The starting design was a nanobody of 114 residues, modelled against a largely helical surface of a conserved domain protein from delta proteobacterium NaphS2.

Target sequence: MDNLSNQVPDLIQDKKFDEAEAVCRKLLRQYPEEIDGLHRYAELYEAQGKNWDAAEYYRKAVAFAEKAGGFGKESVQSFRQKAEKLALAEKG

Starting nanobody: QVQLVETGGGLVQPGGSLRLSCTASGFTISGESMTWYRQAPGKQRELVAVILGKEDRTNYTDSVRGRFTISRDNTKNMVYLQMNSLKPEDTAVYYCNVGFTDSWGQGTQVTVSS

Co-folded model of the target and the binder:
Amino acid sequence: MDNLSNQVPDLIQDKKFDEAEAVCRKLLRQYPEEIDGLHRYAELYEAQGKNWDAAEYYRKAVAFAEKAGGFGKESVQSFRQKAEKLALAEKG
Amino acid sequence: QVQLVETGGGLVQPGGSLRLSCTASGFTISGESMTWYRQAPGKQRELVAVILGKEDRTNYTDSVRGRFTISRDNTKNMVYLQMNSLKPEDTAVYYCNVGFTDSWGQGTQVTVSS
Repeated sequence: MDNLSNQVPDLIQDKKFDEAEAVCRKLLRQYPEEIDGLHRYAELYEAQGKNWDAAEYYRKAVAFAEKAGGFGKESVQSFRQKAEKLALAEKG
Repeated sequence: QVQLVETGGGLVQPGGSLRLSCTASGFTISGESMTWYRQAPGKQRELVAVILGKEDRTNYTDSVRGRFTISRDNTKNMVYLQMNSLKPEDTAVYYCNVGFTDSWGQGTQVTVSS
């Protein structure tokens, strides 16, 4: 799981967005109990300027973190602030 | 015990107007981020309008900008969506939400048809 998740930032940096999305979809299918698929998908949409799609995945990450427990308040607040900032931006 | 109840939906002709209301209970909406979403049959729920923070900063999806207005009344603990110049593509169940959570009510149906 961690090796798969860590590929996404590298693929985004290289602007390989289709490959990054394929990894995000695999994370969601194979590791639905982990936040990584939601978080990486949010980062992918943010990198593409698809701000409202990113905000939705940050919202899903907040919902996951609150339900699962074990996440610190700072982490949850960071995702929430991302969603709020992106929701106020141009939709993209 | 947190509850959000949407009302004000109905059947309206193209070009018509509706005002949706969201009544909040179990918490106070002042300072919270409040949103309206909608879900058309066979589609994913989509964000329509947001009103954020103490400053009531707002934003809208492009298809409703200039036609819909989100607002709130903190004294009544209510959020509103004024919908003008309605089009058939606005047909959906409308939901309000707080704090970008995964808690959803039953919503209120808006149908725009000739």

All structures and binding effects described here were computed, and none was measured. Residues are numbered sequentially along each chain, not by an antibody convention.

In the binder's CDR3 loop, Phe100 lay against target Arg59, Ala83, Glu84 and Ala87, flanked by backbone hydrogen bonds from Gly99 and Thr101, while Asp102 formed a salt bridge with target Arg59. Ser33 of CDR1 hydrogen-bonded to target Glu84. CDR2 covered target Ala87 and Leu88, and framework residues Leu47 and Thr61 met target Trp52. Each candidate was made from the working design, the best so far, and compared with it.

The first candidate combined Leu52 to Ile with Phe100 to Pro, and ranked worse. Binder Leu52 had rested on target Glu84 and Leu88, but the variant could not be placed reliably. Proline removes the aromatic ring and constrains the backbone, a plausible cost, although the two replacements were not separated.

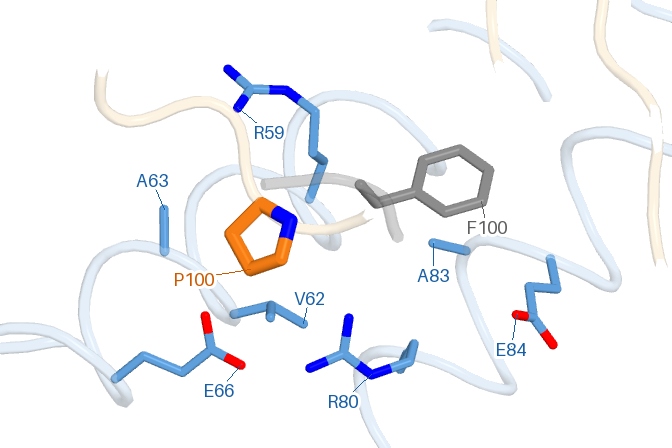
Phe100 to Pro, overlaid on the earlier pose near target Arg59, Ala83 and Glu84, with the old side chain gray, the new one orange and target residues blue. In every panel, a dashed line is a polar contact in that particular model; the text goes by what most predictions agree on, which may be fewer bonds.

Phe100 to Leu, made alone, weakened predicted binding. No dependable pose emerged. Leucine is hydrophobic too, so the result suggested that the broad, flat ring was better suited to spanning the target's alanines and the aliphatic stems of its Arg59 and Glu84.

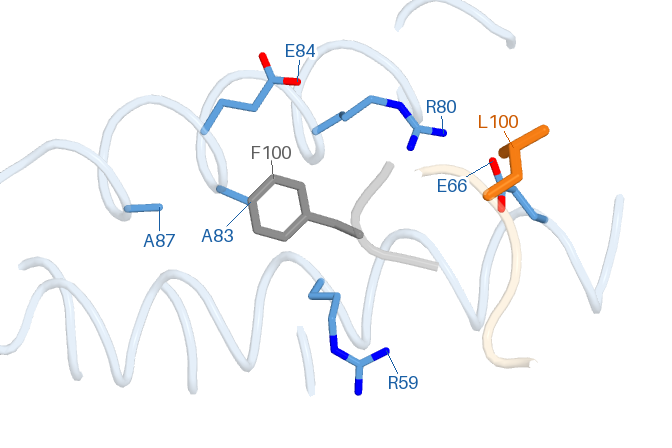
Phe100 to Leu, overlaid on the earlier pose beside target Arg59, Ala83, Glu84 and Ala87.

With Val50 to Ile, the ranking was about the same. The longer side chain kept valine's contact with target Ala87 and also reached Leu88. Elsewhere, target Arg59 gained contact with binder Trp104 but lost its hydrogen bond to the Thr101 backbone. The extra packing brought no net benefit, and valine stayed.

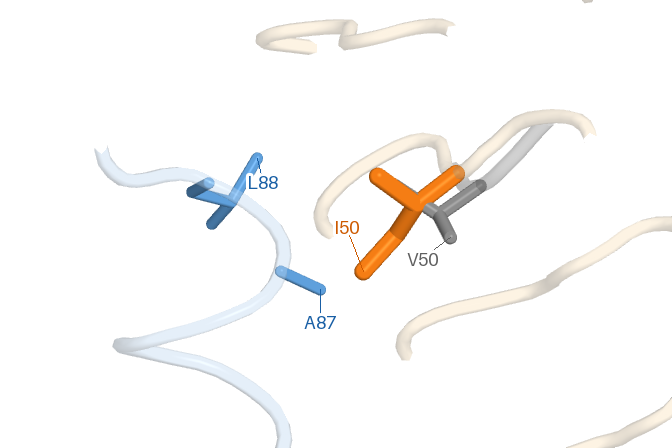
Val50 to Ile beside target Ala87 and Leu88.

A candidate carrying Leu52 to Tyr and Thr101 to Gln was predicted to bind more weakly. Its placement was uncertain. Tyrosine may have been too bulky for leucine's place against target Glu84 and Leu88, or glutamine may have disturbed the loop beside target Arg59.

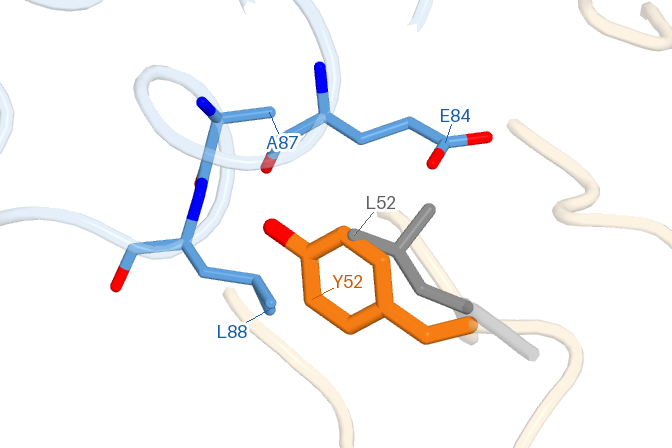
Leu52 to Tyr, overlaid on the earlier pose near target Glu84, Ala87 and Leu88.

Phe100 to Trp ranked worse, and no trustworthy complex was obtained. Since both the smaller leucine and the larger indole had fallen short, this site appeared to select for shape as well as hydrophobicity.

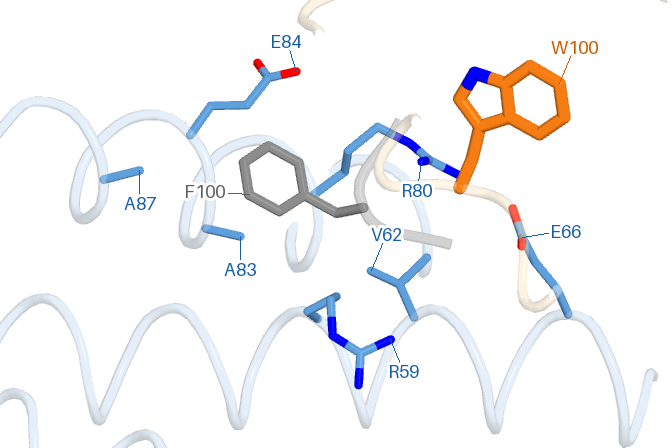
Phe100 to Trp, overlaid on the earlier pose among target Arg59, Ala83, Glu84 and Ala87.

Thr101 to Ser strengthened predicted binding and entered the working design. The backbone hydrogen bond to target Arg59 persisted, while binder Asn59 lost contact with target Trp52. These contacts did not explain the gain, though removing threonine's methyl branch may have let the loop settle more easily.

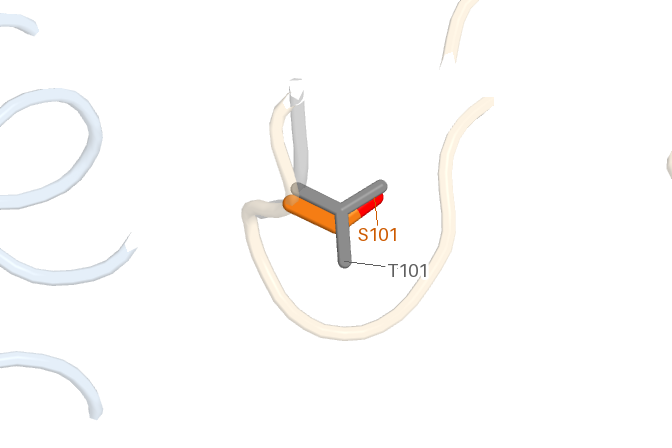
Thr101 to Ser, with no target residue near enough to be drawn.

Leu52 to Asp ranked far worse. The packing against target Glu84 and Leu88 gave way to an unresolved pose. A carboxylate here would face a like charge and a nonpolar side chain, so repulsion and the cost of shedding water were likely causes.

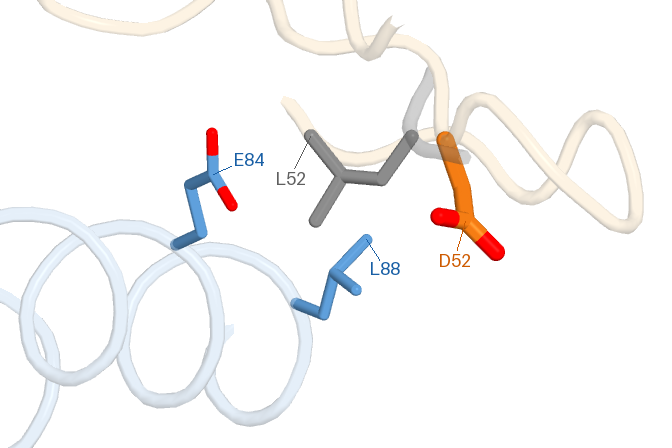
Leu52 to Asp beside target Glu84 and Leu88.

When Ser33 to Ala was paired with Asp102 to Gly, predicted binding was far weaker. The pair removed the hydroxyl that bonded to target Glu84 and the carboxylate that paired with target Arg59, leaving no reliable pose. This candidate alone could not show which loss mattered.

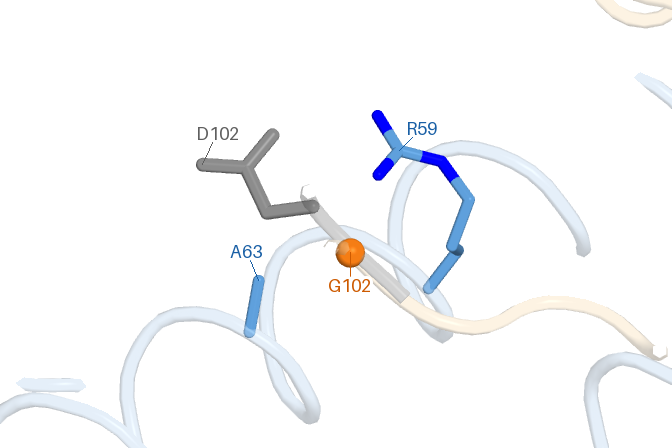
Asp102 to Gly near target Arg59 and Ala63.

Ser33 to Ala by itself also ranked far worse, again without a well-defined complex. Alanine differs from serine only in lacking the hydroxyl, which pointed to the hydrogen bond with target Glu84 as an anchor. This replacement was enough to account for the preceding result.

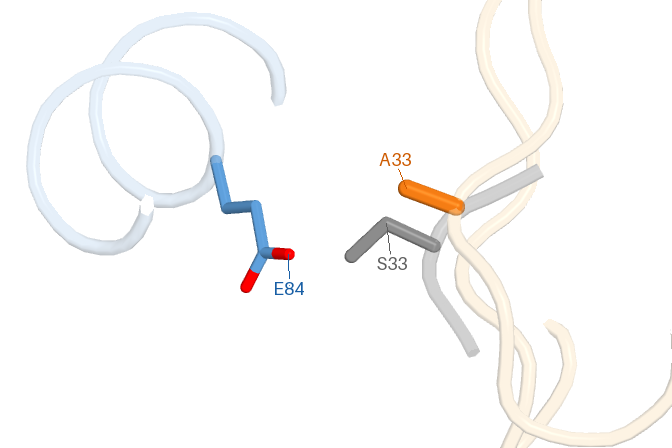
Ser33 to Ala beside target Glu84.

Gly99 to Ser together with Ser101 to Phe gave far weaker predicted binding. Both positions had hydrogen-bonded through the backbone, Gly99 to target Arg80 and Ser101 to target Arg59, and the variant could not be positioned with confidence. Glycine permits backbone angles that other residues resist, and a phenyl ring needs much more room than a hydroxyl, so either replacement might have distorted the loop that presented Phe100.

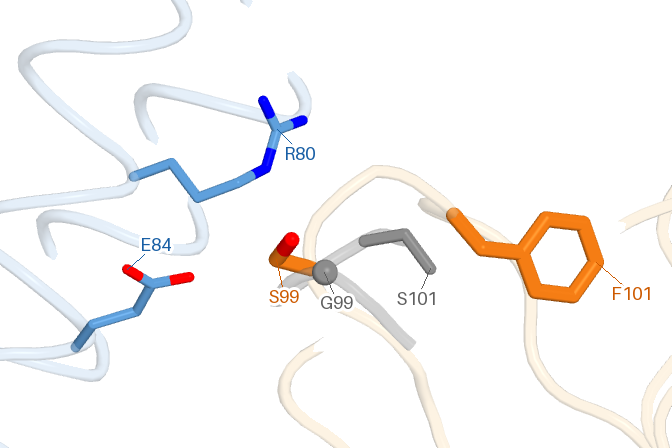
Gly99 to Ser and Ser101 to Phe, overlaid on the earlier pose near target Arg80 and Glu84.

The combination of Arg57 to Ser and Asp102 to Gly was predicted to bind more tightly, and both were carried forward. Ser57 still touched target Leu88, and binder Asn59 regained target Trp52. Gly102 gave up the salt bridge and only grazed target Arg59, Ala63 and Glu66. The bridge was thus dispensable in this setting, perhaps because water competes well for exposed charges, but neither replacement could be credited alone.

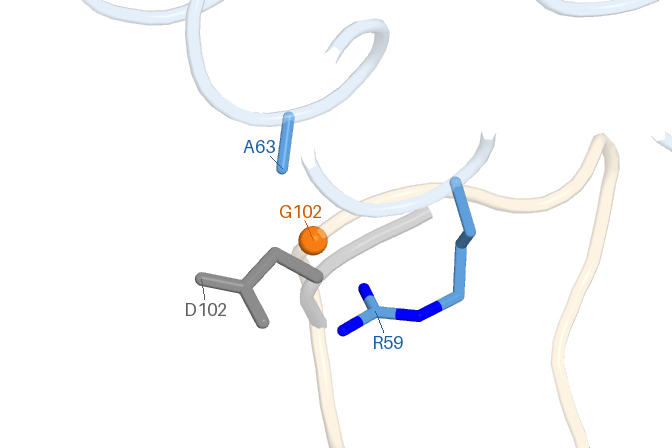
Asp102 to Gly beside target Arg59 and Ala63.

A candidate with Glu55 to Gly and Ser101 to Thr ranked far worse. Position 55 had no lasting target contact in either form, and Thr101 kept the backbone bond to target Arg59. Binder Glu32 gained a salt bridge with target Arg80, while target Leu88 exchanged its contact with Ser57 for one with Val50. These shifts did not explain the drop. Threonine reversed an earlier favorable replacement, and glycine may have loosened CDR2, but their shares remained unknown.

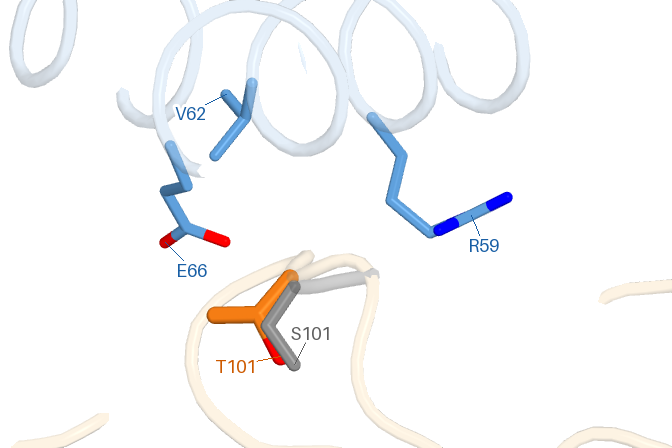
Ser101 to Thr near target Arg59, Val62 and Glu66.

Ile29 to Val ranked better and joined the working design. Neither side chain at this CDR1 position touched the target consistently, so the contacts offered no explanation. Trimming one carbon may have acted indirectly, by adjusting how the loop bearing Ser33 packed against the rest of the nanobody.

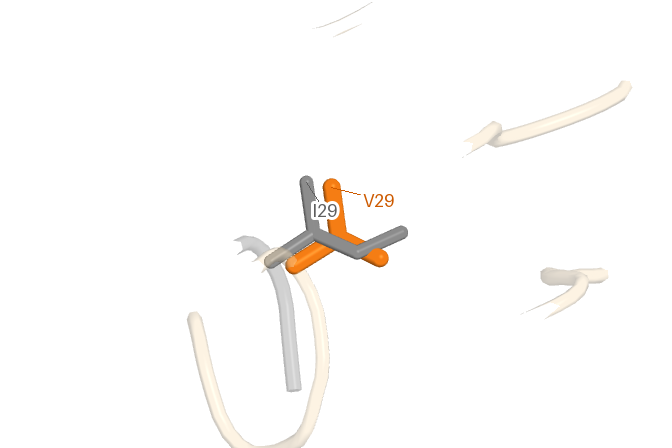
Ile29 to Val, with no target residue close enough to appear.

With Val50 to Thr and Thr58 to Val, predicted binding became far weaker. Val50 had rested on target Ala87, whereas Thr58 had only brushed target Leu88, and the variant yielded no dependable arrangement. Both replacements roughly preserve shape while changing polarity. A hydroxyl facing the methyl of Ala87 was a plausible penalty, although position 58 could also have contributed.

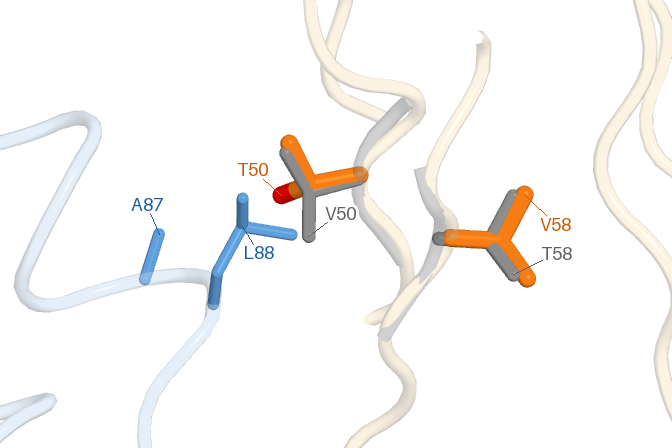
Val50 to Thr and Thr58 to Val, overlaid on the earlier pose beside target Ala87 and Leu88.

Ser33 to Phe was predicted to bind far more weakly. The ring lay against target Glu84 and Ala87 but could not supply serine's hydrogen bond. Binder Phe100 also lost contact with Ala87, and Ser101 lost its backbone bond to target Arg59. Both a small and a large nonpolar residue had now fared badly here, which supported a need for the hydroxyl, with crowding of CDR3 a possible added cost.

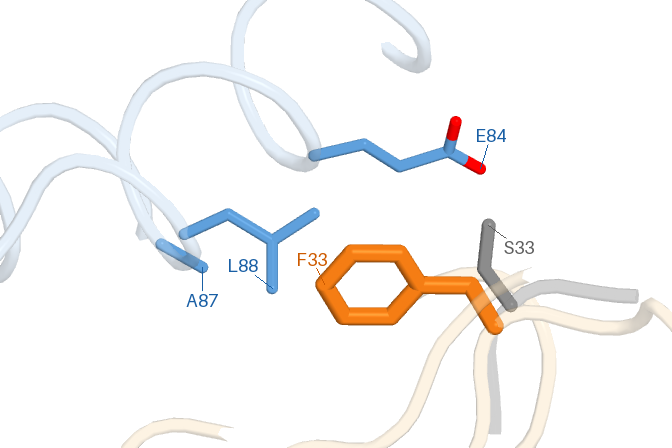
Ser33 to Phe beside target Glu84, Ala87 and Leu88.

Phe100 to Tyr ranked far worse. The contacts with target Arg59, Ala83, Glu84 and Ala87 gave way to an uncertain placement. Tyrosine adds only a hydroxyl at the tip of the ring, which suggested that the site lacked either room or a suitable hydrogen-bond partner for it.

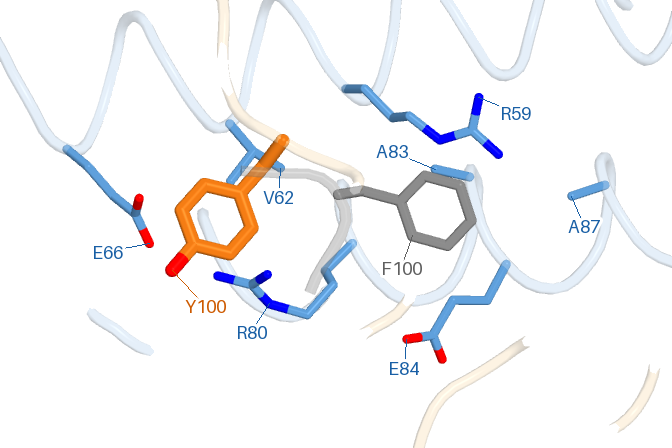
Phe100 to Tyr among target Arg59, Val62, Glu66, Ala83 and Glu84.

The best design overall carried Ile29 to Val, Arg57 to Ser, Thr101 to Ser and Asp102 to Gly. It ranked far better than the start, and its interface was predicted with moderate confidence.

Final nanobody: QVQLVETGGGLVQPGGSLRLSCTASGFTVSGESMTWYRQAPGKQRELVAVILGKEDSTNYTDSVRGRFTISRDNTKNMVYLQMNSLKPEDTAVYYCNVGFSGSWGQGTQVTVSS

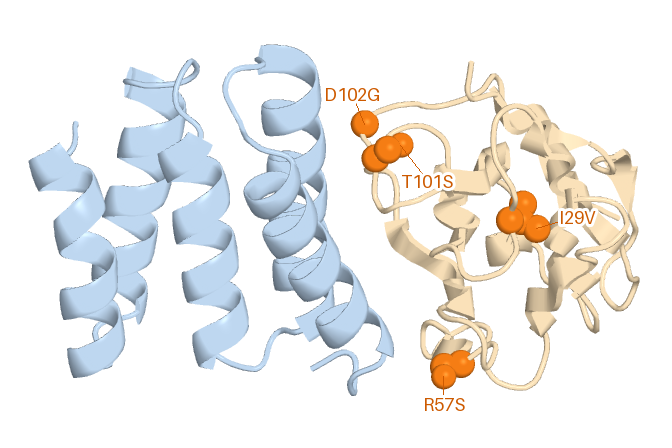
The whole final complex, with the target pale blue, the binder pale orange and the side chains that differ from the start as orange spheres.

Against this target, the predictions favored a binder anchored on the helical patch of target Ala83, Glu84, Ala87 and Leu88. That meant a small hydrogen-bond donor at binder position 33, a plain phenyl ring at 100, leucine at 52, and valine or isoleucine at 50. Binder Asn59 bonded to the target backbone from Ala87 to Ala89 and, with Leu47 and Thr61, covered target Trp52, though none of these three was varied. Around this core the predictions favored smaller residues: valine at 29, serine at 101, and serine at 57 paired with glycine at 102, with Gly99 retained. They disfavored removing the hydroxyl at 33, placing an acid at 52 beside target Glu84, and shrinking, enlarging or hydroxylating the side chain at 100.